Designing a minibinder against a Nitrososphaerota histidine kinase

Target, a histidine kinase from Nitrososphaerota (possibly a single domain): MTTAIVIDDVDTVDVFCEYLDLKNIQVLGRGHNGKSAVELYEKYRPDVVFLDLMMPEYDGFYGLENIRKVNPDSKVVIITADLRDDTAKRLSDLKPNRVFIKPYDIDKITQLLEKI

Starting binder: SRKEINRKKAVKFLEEHIEEIAEIFNGGGGMEEFDPLYEVEDEEVYKILAQVLFKLFKGPREKKTKEEVLKDLIKYVDELLN

A model of the two together, with the target as the first chain:
Amino acid sequence: MTTAIVIDDVDTVDVFCEYLDLKNIQVLGRGHNGKSAVELYEKYRPDVVFLDLMMPEYDGFYGLENIRKVNPDSKVVIITADLRDDTAKRLSDLKPNRVFIKPYDIDKITQLLEKI
Amino acid sequence: SRKEINRKKAVKFLEEHIEEIAEIFNGGGGMEEFDPLYEVEDEEVYKILAQVLFKLFKGPREKKTKEEVLKDLIKYVDELLN
Repeated sequence: MTTAIVIDDVDTVDVFCEYLDLKNIQVLGRGHNGKSAVELYEKYRPDVVFLDLMMPEYDGFYGLENIRKVNPDSKVVIITADLRDDTAKRLSDLKPNRVFIKPYDIDKITQLLEKI
Repeated sequence: SRKEINRKKAVKFLEEHIEEIAEIFNGGGGMEEFDPLYEVEDEEVYKILAQVLFKLFKGPREKKTKEEVLKDLIKYVDELLN
């Protein structure tokens, strides 16, 4: 069973996690910022991290960068509504495994996990 | 120059995959569906490609010929490198 953590705001995390459960992806933890993302990654070492970018104080870039310091081979999938050019530049430097721009097809997310 | 070498590699990559890129674009898909991007090992070429593809897919989604998509992507490469 694939294991995951999901890092996003409270409302979107609940719905997304319910979908993952339906697809037999075990959500080990839920976080609300990039600092909690790193803490949960260290605790659970999940197979995949689902990480939003736009979070107050400790954003998703912080989370991605520091998770990769914990494990350079970590699997991090970014899911974001942030369309700024600066976002593209920062993501290109950190090289996440995939970037989904909201809105997305939830079935394609599970298909992606078979590839990464 | 290194910029010119990286530009040539990025443009060659786009030309080689333009049919798939345009098909995804015209089909309403996103950059996450374009697997060859995520297999690029050259970090400087990857950075160029990731940024220009992001710009393409976040922009207006009216259907385009593959020639129009390629022209836009090459324009974005040149804008990025200047």

Nothing here was measured: all structures and all effects on binding are a model's predictions.

1. The first mutant carries Y46Q and K58L, both in the binder's third helix, and the modelled interaction gets weaker. Neither it nor the starting binder settles into a reliable position on the target, so there are no contacts to interpret. The start remains the parent sequence.

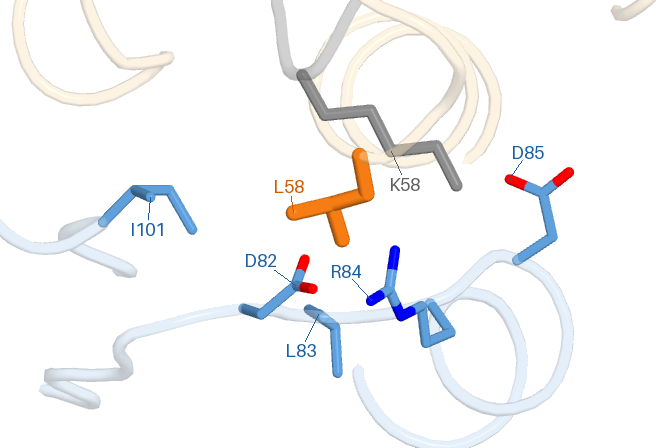
K58L near the target's L83, D85 and I101, with the old side chain gray, the new one orange and target residues blue. Dashes in these pictures mark polar contacts in a single prediction; the description keeps to bonds found in a majority of the models.

2. Y46H with K47Q, in the same helix, also weakens the modelled interaction. The mutant gives up a tyrosine and a positive charge, but its placement is still too uncertain to say whether either matters.

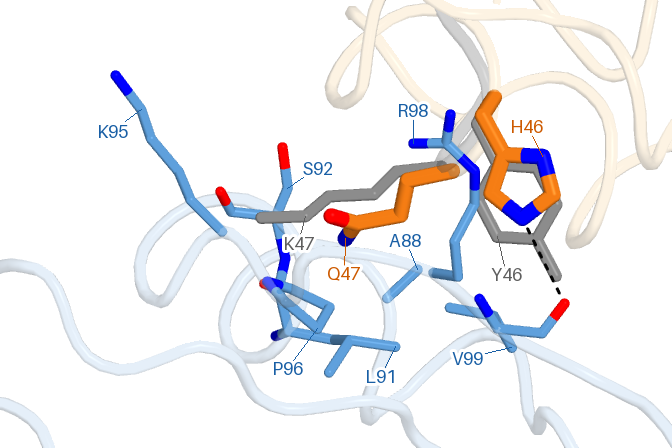
Y46H and K47Q near the target's L91, S92 and K95, with the old binder laid onto the new pose.

3. With E41A in a loop and Q51Y in helix 3, the modelled interaction is weaker again. Trading an acid and an amide for more hydrophobic side chains here yields no trustworthy complex.

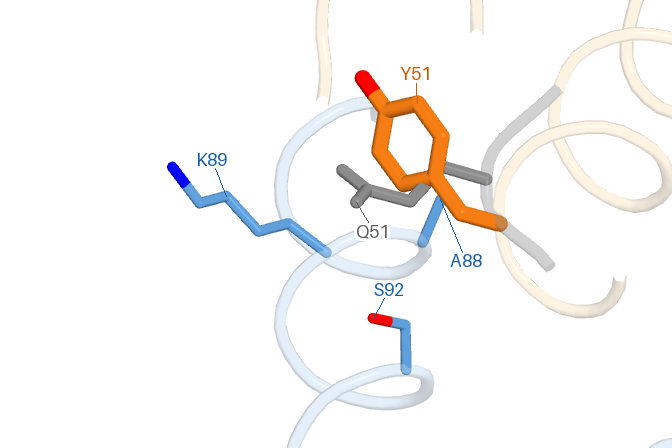
Q51Y beside the target's A88, K89 and S92.

4. Y46L and A50F, a turn apart on helix 3, make the modelled interaction much stronger. The binder now has a defined position, with L46 against the target's K95 and F50 nestled among its A88, L91, S92 and V99. A phenyl ring plausibly fills this largely nonpolar patch as alanine could not, although the edits are not tested separately. This mutant becomes the parent sequence.

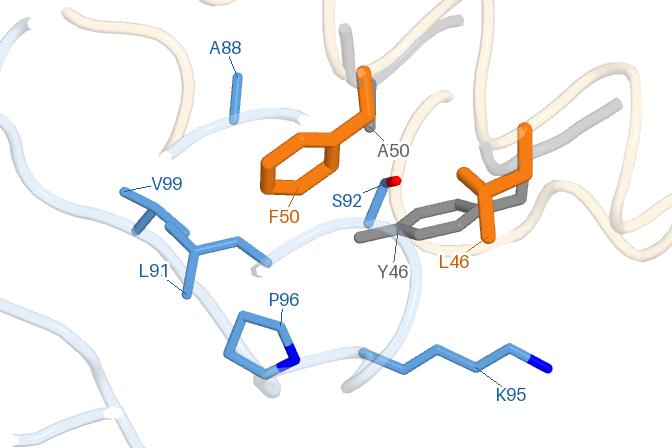
Y46L and A50F with the target's A88, L91, S92, K95 and V99.

5. Next come Q51M and F57Q in helix 3, and the modelled interaction weakens. Methionine lies against the target's A88 and K89 just as glutamine did, while Q57 rests on its I101, which F57 only grazed. No contact is lost, so the contacts do not explain the drop.

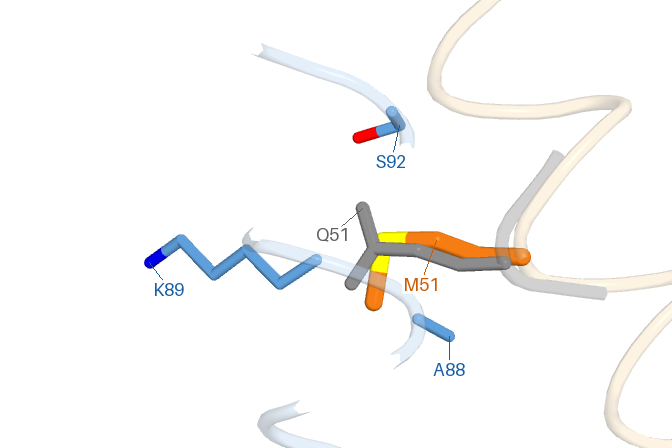
Q51M next to the target's A88, K89 and S92.

6. E43T and L46A, early in helix 3, leave the modelled interaction about the same. T43 only brushes the target's K95, where E43 made a salt bridge, and A46 loses the leucine's hold on that lysine. Apparently these contacts contribute little in this background. Neither edit is kept.

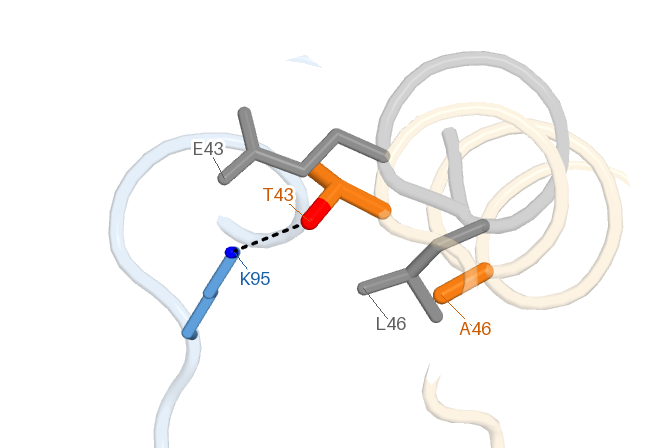
E43T and L46A around the target's K95.

7. On its own, E43D strengthens the modelled interaction. Aspartate keeps the salt bridge to the target's K95, though it no longer lies against the lysine as glutamate did. The shorter acid may make the same charge pair with less flexibility to give up. D43 joins the parent sequence.

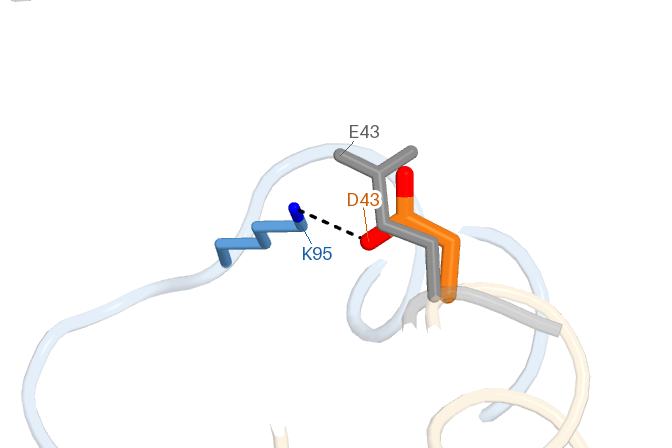
E43D facing the target's K95.

8. The modelled interaction gets stronger with L46Y and Q51R in helix 3. The restored tyrosine spans the target's S92 and K95, where leucine reached only K95, and R51 keeps the glutamine's contacts with A88 and K89. Elsewhere, the binder's K47 comes to rest on the target's D93, while the binder's M31 and Y38 loosen their hold on the target's V99. Broader coverage of the target helix may be the benefit, but the credit cannot be divided. Both edits pass into the parent sequence.

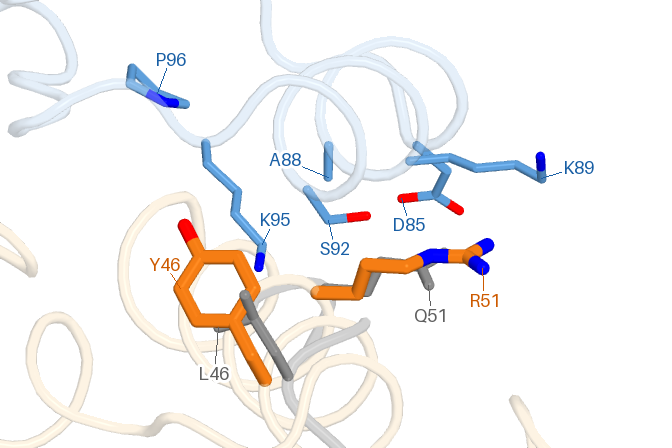
L46Y and Q51R along the target's A88, K89, S92 and K95.

9. Pairing the loop edit E32Y with the reversal D43E gives a weaker modelled interaction. Y32 keeps the backbone hydrogen bond to the target's R98, still lies on R98 and F100, and reaches K108, which the binder's E33 no longer rests against. E43 makes no lasting contact, so the salt bridge to the target's K95 is gone. Losing that bridge or the negative charge at 32 could be responsible.

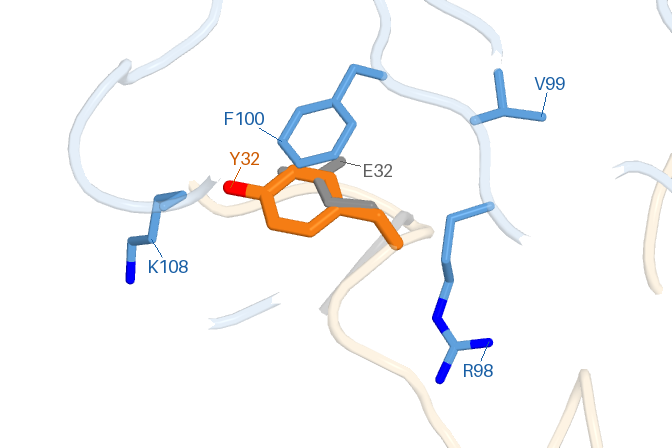
E32Y among the target's R98, F100 and K108.

10. F50L and F54Y change two aromatic residues of helix 3, and the modelled interaction weakens. L50 keeps the target's A88 and S92 but misses L91 and V99. Y54 exchanges contact with the target's L83 for V99 and hydrogen-bonds to the D82 backbone, while the binder's M31 and E32 draw closer to V99. The added polar bonding probably fails to repay a less well filled hydrophobic patch.

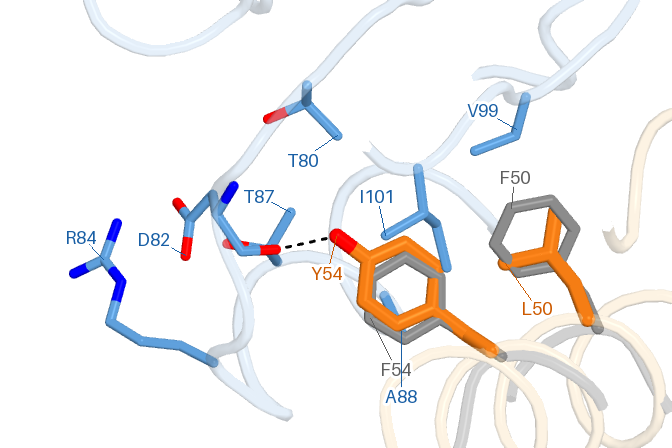
F50L and F54Y near the target's D82, A88, V99 and I101.

11. M31A in a loop and F57P in helix 3 leave the modelled interaction much weaker. The old side chains only skimmed the target, M31 at V99 and I101 and F57 at I101, and neither replacement holds a contact. The interface also rearranges: the binder's E32 lets go of the target's R98 and the binder's F54 leaves A88, while new bonds form from R51 to the target's D85 and from K58 to its I101 backbone. Proline may distort the helix, though its effect is not isolated.

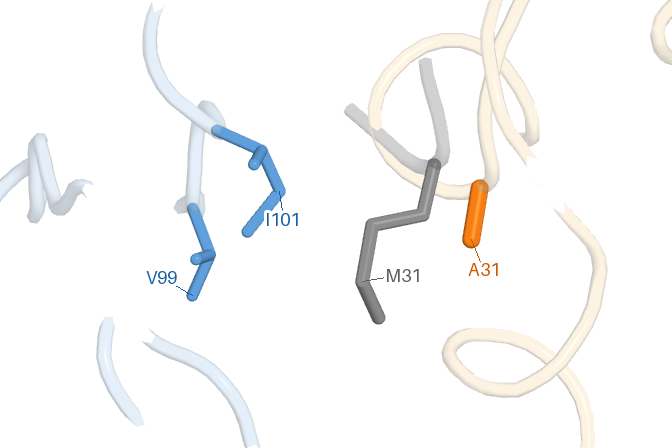
M31A beside the target's V99 and I101.

12. Y46W alone makes the modelled interaction far weaker. Tryptophan touches the same target residues as tyrosine, S92 and K95, but the binder's K47 slips off the target's D93 and its R51 moves onto S92. These small shifts hardly account for so large a loss; perhaps the wider indole keeps helix 3 from seating properly.

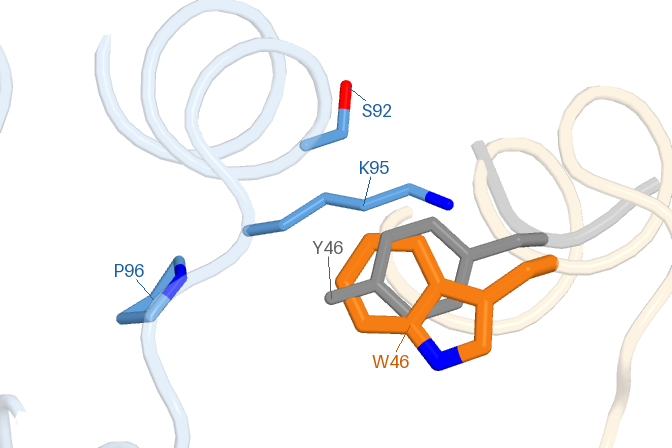
Y46W against the target's S92, K95 and P96.

13. When Y38N in helix 2 accompanies Y46Q, the modelled interaction weakens sharply. N38 scarcely reaches the target's N97 and R98, on which the tyrosine lay. Q46 hydrogen-bonds to the target's K95 but no longer covers it or S92. The smaller amides seem unable to replace the surface that the rings buried.

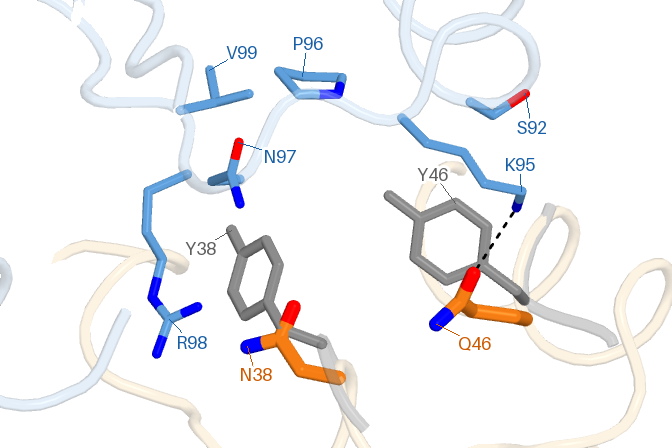
Y38N and Y46Q with the target's S92, K95, N97 and R98.

14. The loop edits E32R and E33K make the modelled interaction much weaker. In the parent sequence, E32 lies on the target's R98 and F100, and E33 forms a salt bridge with its K108. The mutant cannot be placed reliably, as one might expect when positive charges face a basic surface.

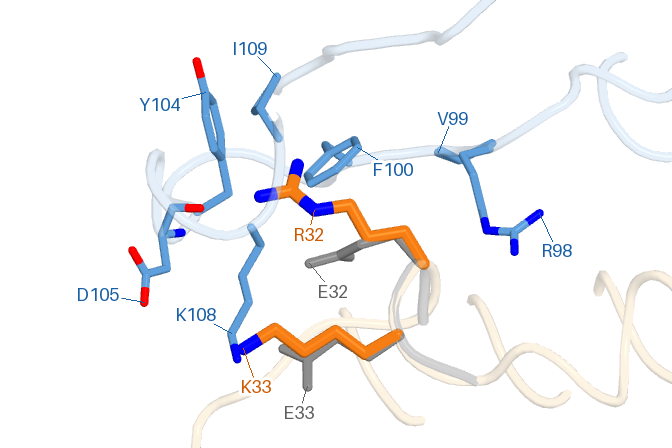
E32R and E33K near the target's R98, F100 and K108, with the mutant laid onto the parent sequence's pose.

15. Y38L with F50L likewise gives a far weaker modelled interaction. The rings that covered the target's N97 and R98 and its patch around L91 and V99 are gone, and no dependable binding position remains. Both mutants containing L50 fare worse, suggesting that leucine is too small here, but each carries a second edit.

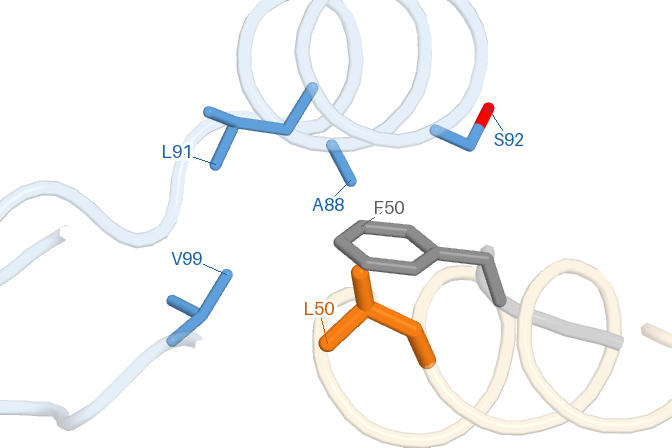
F50L opposite the target's A88, L91, S92 and V99.

16. With E32K alone, the modelled interaction weakens greatly. K32 retains the backbone hydrogen bond to the target's R98 and the contacts with R98 and F100, and also meets K108, while the binder's F54 loses the target's I101. Since the local contacts survive, repulsion from R98 and K108 is the likely cause. That fits the other edits at 32, which also remove the acid.

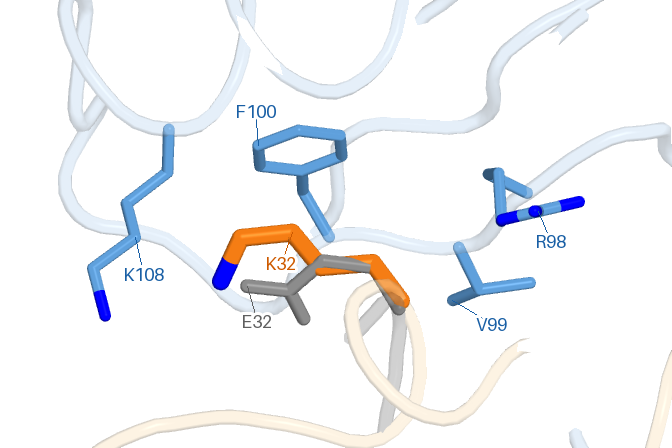
E32K beside the target's R98, F100 and K108.

17. F54K, in helix 3, makes the modelled interaction much weaker. F54 sat among the target's L83, A88 and I101, and with lysine the binder has no well-defined position. Burying a charge among these nonpolar side chains is probably too costly.

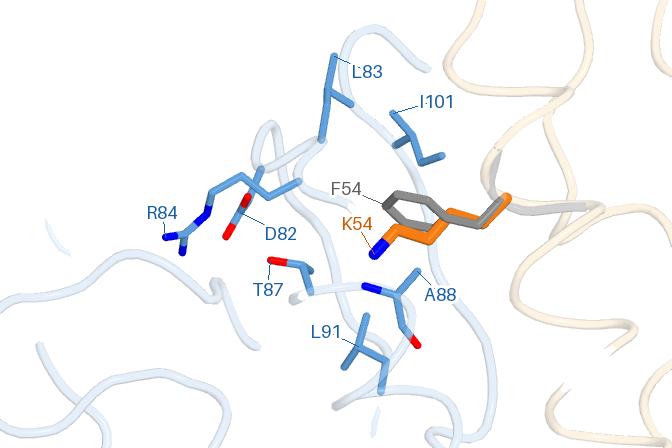
F54K near the target's L83, A88 and I101, with the mutant laid onto the parent sequence's pose.

The best design is mutant 8. It differs from the start by E43D, A50F and Q51R, and has a much stronger modelled interaction and a confidently predicted interface.

Final binder: SRKEINRKKAVKFLEEHIEEIAEIFNGGGGMEEFDPLYEVEDDEVYKILFRVLFKLFKGPREKKTKEEVLKDLIKYVDELLN

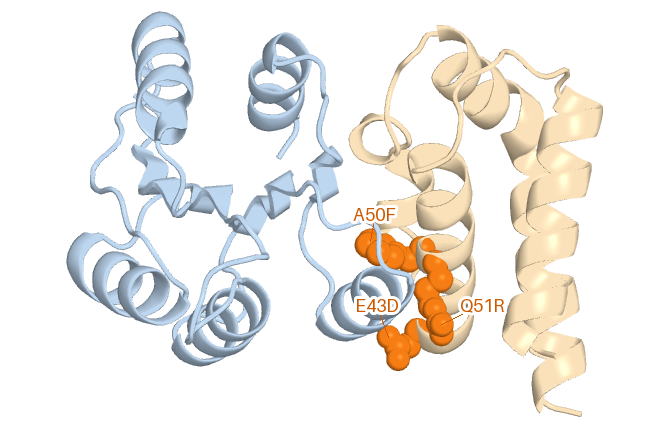
The final complex, with the target pale blue, the binder pale orange and side chains that differ from the start as orange spheres.

Against this target, the predictions favor a hydrophobic center on helix 3, with phenylalanines at binder positions 50 and 54 covering the target's L83, A88, L91, V99 and I101. Tyrosines flank it, the binder's Y46 on the target's S92 and K95 and its Y38 on N97 and R98.

Around these rings, the predictions favor complementary charge. The binder's E32 sits by the target's R98, and its E33, D35 and D43 pair with K108, with R98 and K115, and with K95, respectively. Aspartate is preferred to glutamate at 43. The binder's K47 and K58 pair with the target's D93 and D85, and its R51 lies along A88 and K89, though none of these basic residues is tested alone.

The clearest things to avoid are lysine at 32 or 54 and tryptophan at 46. On the less direct evidence of paired edits, the predictions also disfavor positive charge at 33, smaller side chains at 38 or 50, and proline at 57.